Substitutions in a minibinder for a bacterial Lrp/AsnC regulator

The starting design is a 68-residue helical minibinder that lays its first two helices across the strands of its target, a bacterial Lrp/AsnC family transcriptional regulator. All structures and binding outcomes here are computed predictions, not measurements.

Target sequence: MAISAYIFVECIQGKALEVNRKLAQIEGVKQSHVVTGPIDVIAFVDAADINLLGKFVVEKIQSIGGVLRTSTNIVTQ

Starting binder: MSRAEREFLDQFRHMVRAVRDNGNGSPRMARRQLGAAEAMLRDLIENGEMTQAEADEMYRRAERILAS

Computed backbone of the complex, before any changes:
Amino acid sequence: MAISAYIFVECIQGKALEVNRKLAQIEGVKQSHVVTGPIDVIAFVDAADINLLGKFVVEKIQSIGGVLRTSTNIVTQ
Amino acid sequence: MSRAEREFLDQFRHMVRAVRDNGNGSPRMARRQLGAAEAMLRDLIENGEMTQAEADEMYRRAERILAS
Repeated sequence: MAISAYIFVECIQGKALEVNRKLAQIEGVKQSHVVTGPIDVIAFVDAADINLLGKFVVEKIQSIGGVLRTSTNIVTQ
Repeated sequence: MSRAEREFLDQFRHMVRAVRDNGNGSPRMARRQLGAAEAMLRDLIENGEMTQAEADEMYRRAERILAS
């Protein structure tokens, strides 16, 4: 039915809290946490299919001010 | 083991598996995954679902999962 992914988001120093707040507003983001220090955020996301995940959620995440890089880890099992 | 502990470990293993299956395992990623464990455990303590002692044990288990 839906697919899930763990997305690690590397942020500009000092931006992780703002990025996390904006991540929490995106439909499909089930959980998000600022990870150790102000640099990283982890998000657990659902999407209806892989095309929607890659195009919609990742592009919306990468457009958040303060995001440097993302690493998408699609759940297969 | 409590329900909160089981759910934490299941989700942590789930995340570790996803990272590994996508070819993204590395020492840096392992550090990030442990940071995620710390954040998740802190939320469970703040919500009253886990004690600090239980969280310390779960963190040690998370370390072992990554080392295996």

On binder helix 1, Gln11, His14 and Met15 gather around the target's Tyr6, while Ala18, Val19 and Asn22 rest against its Asn73. On helix 2, Met29, Arg32 and Gln33 cover the target's Phe8, Ala36 meets its Ile42, and Ala39, Met40 and Asp43 surround its His33. The binder's Arg28 and Arg32 form salt bridges with target Glu10.

1. What does Q11R do in helix 1? It is expected to reduce affinity. The binder's Gln11 hydrogen-bonds to target Tyr6 and Gln31. Arginine keeps the bond to Gln31 and lies against that residue, but gives up Tyr6, perhaps because it is too long to serve both. The starting design remains the parent sequence.

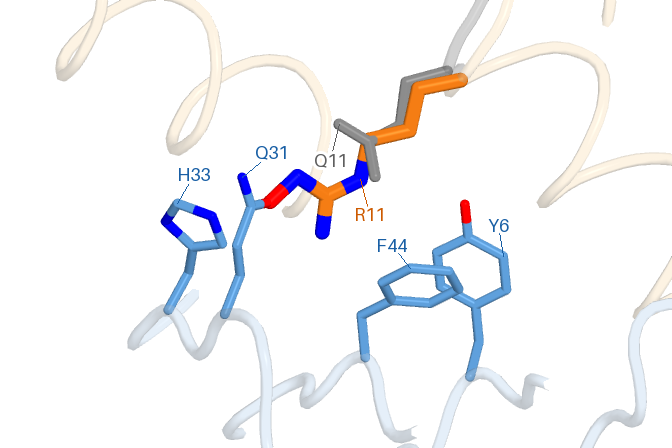
Q11R is shown with the old side chain in gray, the new one in orange, and target Tyr6, Gln31, His33 and Phe44 in blue. In every panel, a dashed line is a polar contact in that particular model; the text counts only contacts that most of the models share.

2. How does A36G/M40Q fare in helix 2? Predicted affinity is far lower, and the variant is dropped. In the parent sequence, Ala36 touches target Ile42 and Met40 touches target His33, whereas the variant cannot be placed reliably. Glycine removes a methyl group and loosens helices, and glutamine makes a nonpolar contact polar. Either could be responsible.

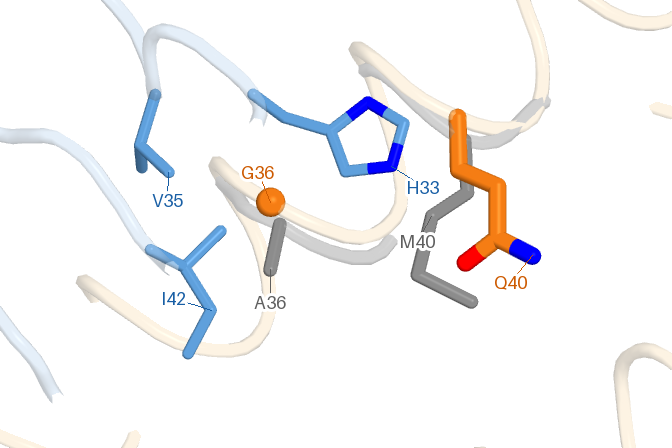
A36G/M40Q is overlaid on the parent's pose, near target His33, Val35 and Ile42.

3. What about N22S, at the end of helix 1? This substitution is predicted to be harmful and is not kept. Like asparagine, serine sits against target Asn73 and hydrogen-bonds to the backbone of target Ile74. Farther away, the binder's His14 stops packing against target Tyr6, but the local contacts do not explain the result.

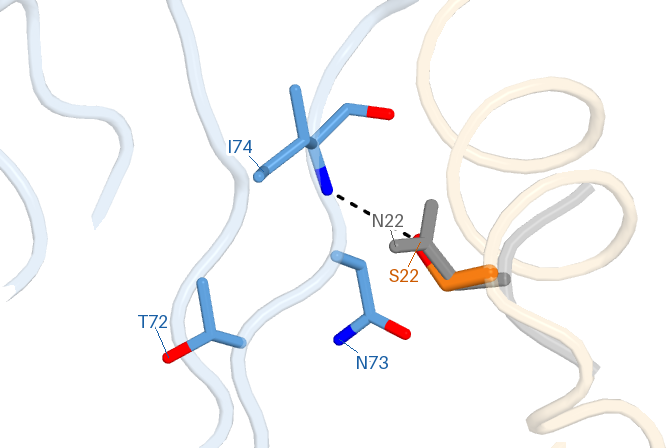
N22S is shown beside target Thr72, Asn73 and Ile74.

4. Does Q33M change anything? It is expected to enhance affinity. Both side chains reach from helix 2 to target Phe8, but methionine's nonpolar, sulfur-containing chain plausibly suits an aromatic ring better than an amide does. The binder's Arg42 also gains a hydrogen bond to the backbone of target Val34. This variant becomes the parent sequence.

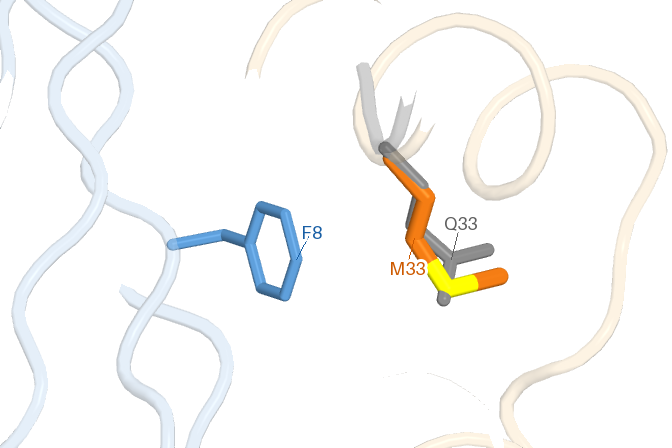
Q33M is shown next to target Phe8.

5. What follows from H14Q/E54Q? Predicted affinity is higher, and both substitutions are carried forward. The binder's Gln14 retains histidine's hydrogen bond to target Tyr6 and its packing against target Tyr6 and Val75, though it leaves target Phe44. Binder Gln11 and Asp43 gain packing against the target's Tyr6 and His33, respectively. Position 54, in helix 3, has no lasting target contact before or after, but the two effects cannot be separated.

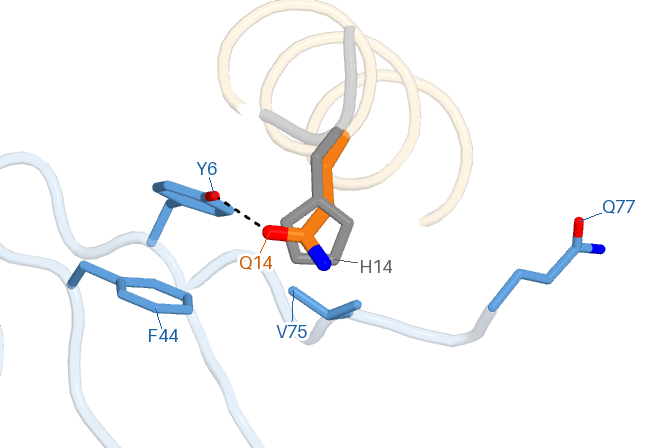
H14Q is shown among target Tyr6, Phe44, Val75 and Gln77.

6. How does the interface respond to R32M? The substitution is expected to hurt greatly, so the binder keeps Arg32. In this parent sequence, arginine lies against target Phe8 and forms a salt bridge with target Asp40. Methionine touches the target's Phe8, Pro38 and Ile39, but cannot pair with an acid. Elsewhere, binder Ala39 gains packing with target His33, and binder Gln11 loses it with target Tyr6. The added nonpolar contact apparently cannot replace the charge.

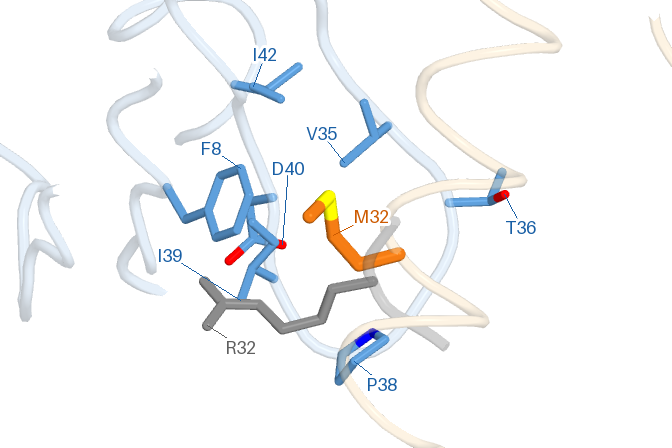
R32M is shown with target Phe8, Pro38, Ile39, Asp40 and their neighbors.

7. And M40L, one hydrophobic residue for another? Predicted affinity is much lower. The binder's Met40 rests on target His33, while the leucine variant has no dependable modelled position. Leucine is shorter and branched, so methionine's reach and flexibility may matter here beyond hydrophobicity alone. Methionine stays.

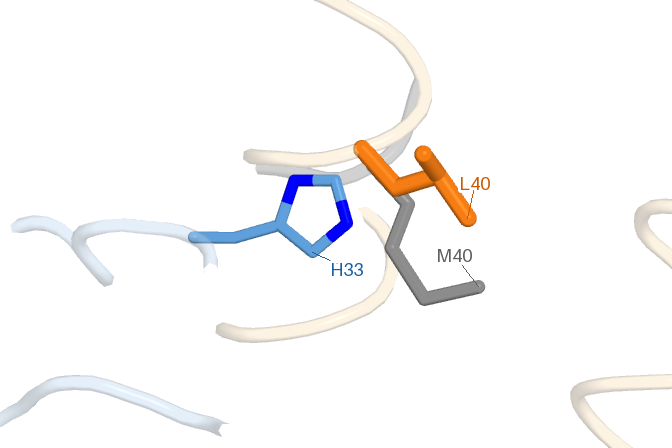
M40L is overlaid on the parent's pose, beside target His33.

8. What happens with Q14R/A36E? The pair is predicted to be very harmful and is set aside. The binder's Gln14 contacts target Tyr6 and Val75, and its Ala36 contacts target Ile42. With both replaced, no convincing complex emerges. Each substitution brings a larger, charged group to a mostly nonpolar spot, so either might disturb the fit.

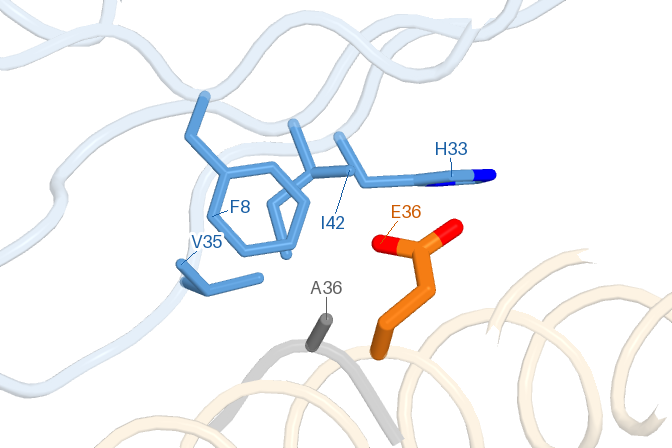
A36E is shown near target Phe8, His33, Val35 and Ile42.

9. What does Q14R/N24L give? It is expected to reduce affinity sharply, leaving the parent sequence unchanged. Leucine cannot make the hydrogen bond from the binder's loop residue Asn24 to target Asn73, and the variant's placement is uncertain. Arginine at binder position 14 is common to this variant and the previous one, which makes it a suspect without isolating it.

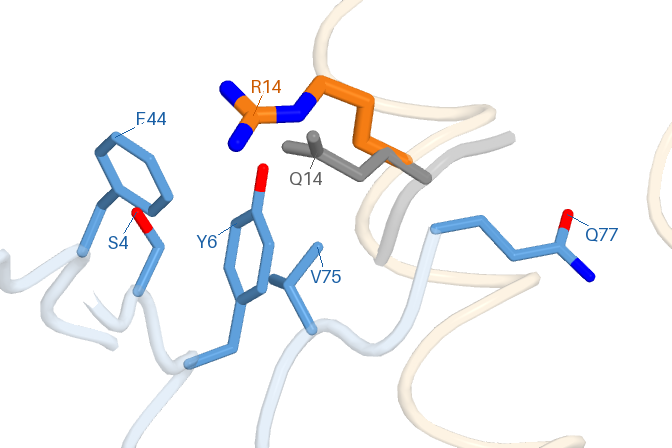
Q14R is shown with target Ser4, Tyr6, Phe44, Val75 and Gln77.

10. Where does Q11S lead? Predicted affinity is far lower, and glutamine is retained. The binder's Gln11 leans on target Tyr6 and hydrogen-bonds to target Gln31, but the serine variant finds no clear seat on the target. Serine is probably too short to span them. Taken with Q11R, this suggests a site matched to glutamine's length.

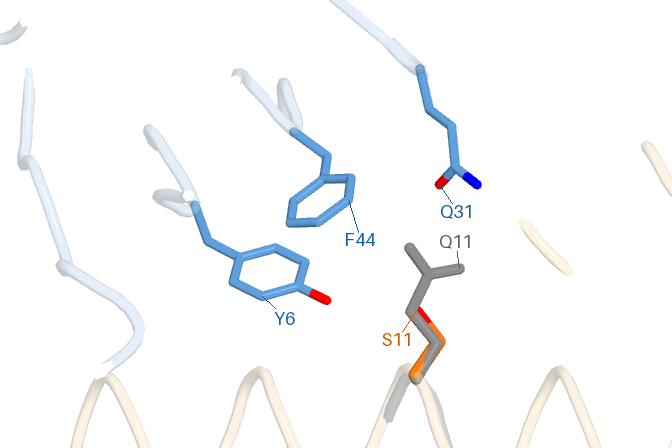
Q11S is overlaid on the parent's pose, near target Tyr6, Gln31 and Phe44.

11. How do the two glutamates of Q14E/N24E behave? They are expected to hurt considerably, and neither is kept. The binder's Glu14 preserves glutamine's contacts with target Tyr6 and Val75. Its Glu24 loses the hydrogen bond to target Asn73 and only grazes that residue and target Ser71. The cost could lie in that lost bond, the added negative charge, or both.

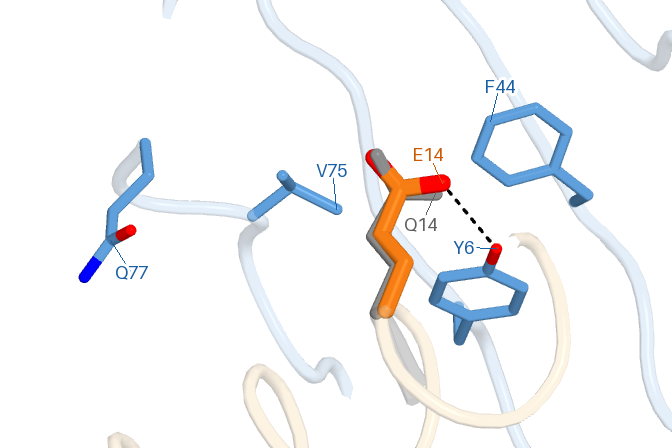
Q14E is shown among target Tyr6, Phe44, Val75 and Gln77.

12. What is the effect of A36V/D43N? It is predicted to be strongly harmful and is discarded. The binder shifts: its Val36 merely brushes target Phe8, where alanine had rested on target Ile42, and its Asn43 lacks aspartate's hold on target His33. Binder Arg17, Arg28 and Arg32 also lose contacts with target Gln77, Glu10 and Phe8, respectively. Valine's bulk may displace the helix, or the histidine may prefer a charged partner.

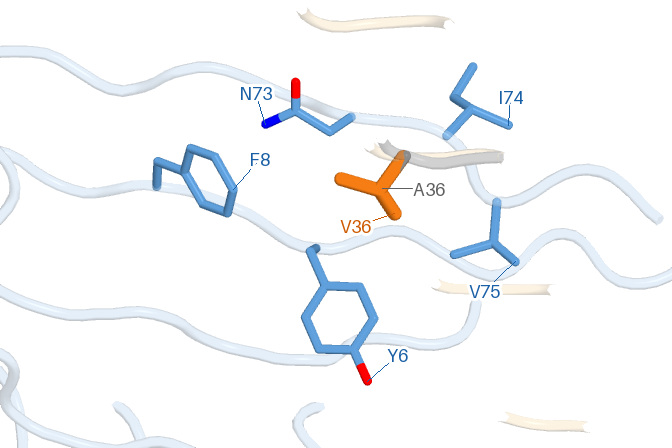
A36V is shown with the two binders superimposed, near target Tyr6, Phe8, Asn73, Ile74 and Val75.

13. What comes of R3E/G35A? The pair is expected to help, and both substitutions enter the parent sequence. The binder's Gly35 only skims target Val35, whereas alanine settles against target Pro38. A methyl group could both fill a small gap and steady helix 2. Binder position 3 makes no persistent target contact in either form, though its charge reversal may still contribute.

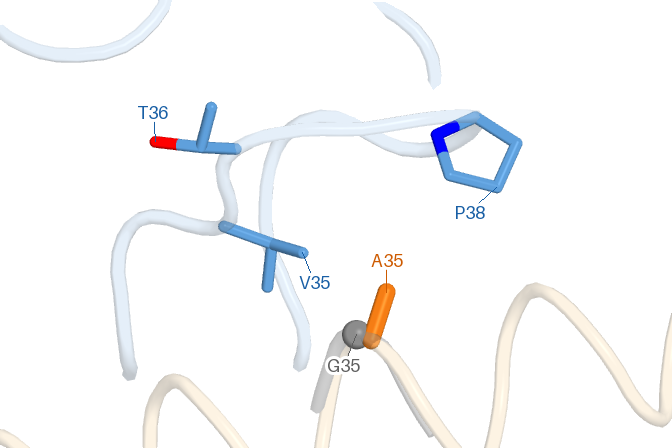
G35A is shown beside target Val35, Thr36 and Pro38.

14. How does N22I/R32M compare? Its predicted affinity is much lower, and the parent sequence stands. There, Asn22 touches target Asn73 and bonds to the backbone of target Ile74, while Arg32 now lies along the target's Phe8, Pro38 and Ile39 and pairs with its Glu10. The variant yields no trustworthy arrangement. R32M is already unfavorable alone, so isoleucine's share is unknown.

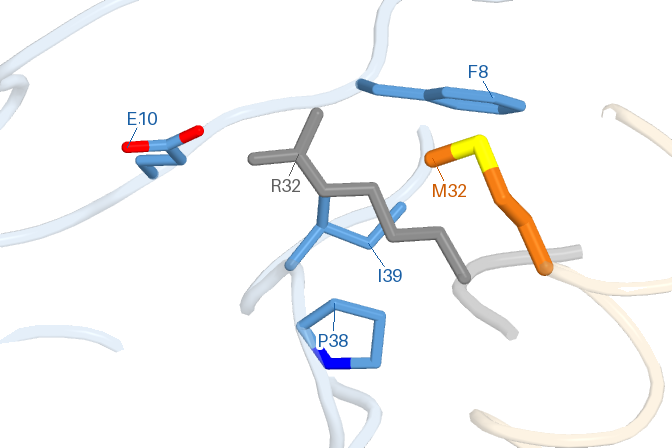
R32M is shown with target Phe8, Glu10, Pro38 and Ile39.

15. What should we expect of Q14E/G25A? It is predicted to be very harmful and is not adopted. The binder's Glu14 again keeps the contacts with target Tyr6 and Val75, and its loop position 25 has no steady partner as glycine or alanine. Binder Met15 loses its packing against target Ile42, a modest change that hardly explains so large an effect.

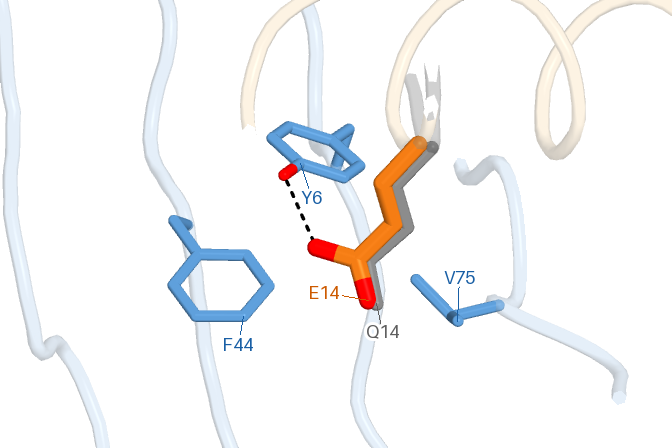
Q14E is shown near target Tyr6, Phe44 and Val75.

16. And Q14E by itself? It is expected to reduce affinity greatly, so glutamine remains. The binder's Gln14 engages target Tyr6 and Val75, while this variant has no well-defined position on the target. Glutamate alone is thus enough for a large predicted loss. Since it has nearly glutamine's shape, the likely cause is negative charge against an aromatic and nonpolar surface.

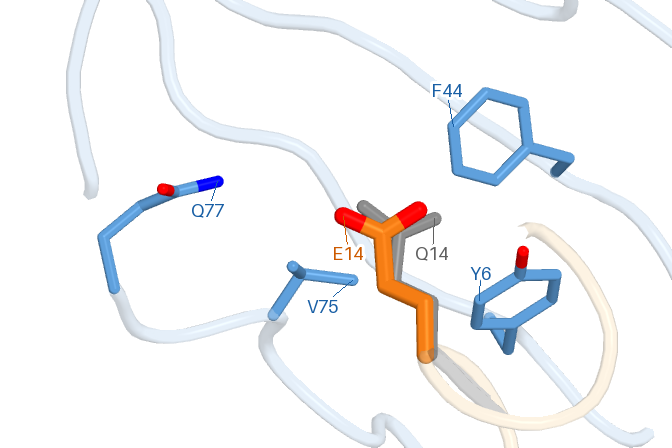
Q14E is shown beside target Tyr6, Phe44, Val75 and Gln77.

The best design overall carries R3E/H14Q/Q33M/G35A/E54Q. Its interface is modelled with confidence, and its predicted affinity is far higher than the starting design's.

Final binder: MSEAEREFLDQFRQMVRAVRDNGNGSPRMARRMLAAAEAMLRDLIENGEMTQAQADEMYRRAERILAS

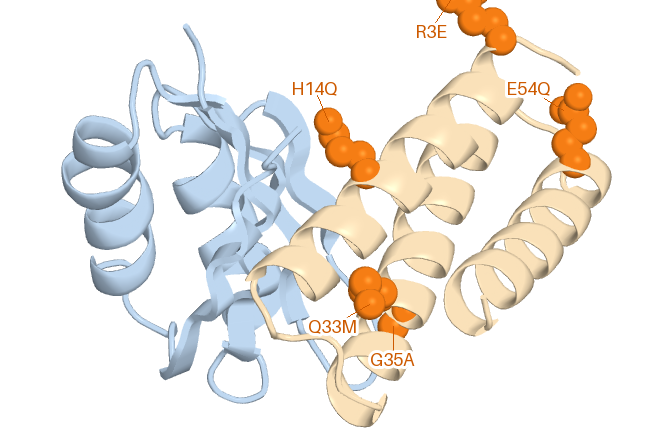
The final complex is shown with the target in pale blue, the binder in pale orange, and side chains that differ from the start as orange spheres.

What, then, does this target want from a binder? Around the target's Tyr6, the predictions favor neutral hydrogen-bonding side chains, with glutamine at binder positions 11 and 14. The binder's Met15, Ala18 and Val19 supply nonpolar packing along the strands, and its Asn22 and Asn24 provide hydrogen bonds around target Asn73 and Ile74.

On binder helix 2, the predictions favor methionine at 33, joining Met29 on target Phe8, and arginine at 32, which both packs and reaches a target acid. Alanines at 35 and 36 fit against the target's Pro38 and Ile42, and the binder's Met40 and Asp43 hold target His33, although the evidence at 24, 35, 36 and 43 comes only from paired substitutions.

The predictions argue most directly against glutamate at binder position 14, arginine or serine at 11, serine at 22, methionine at 32 and leucine at 40. A similar shape or similar hydrophobicity does not appear sufficient on this surface, where charge and reach also need to match the site.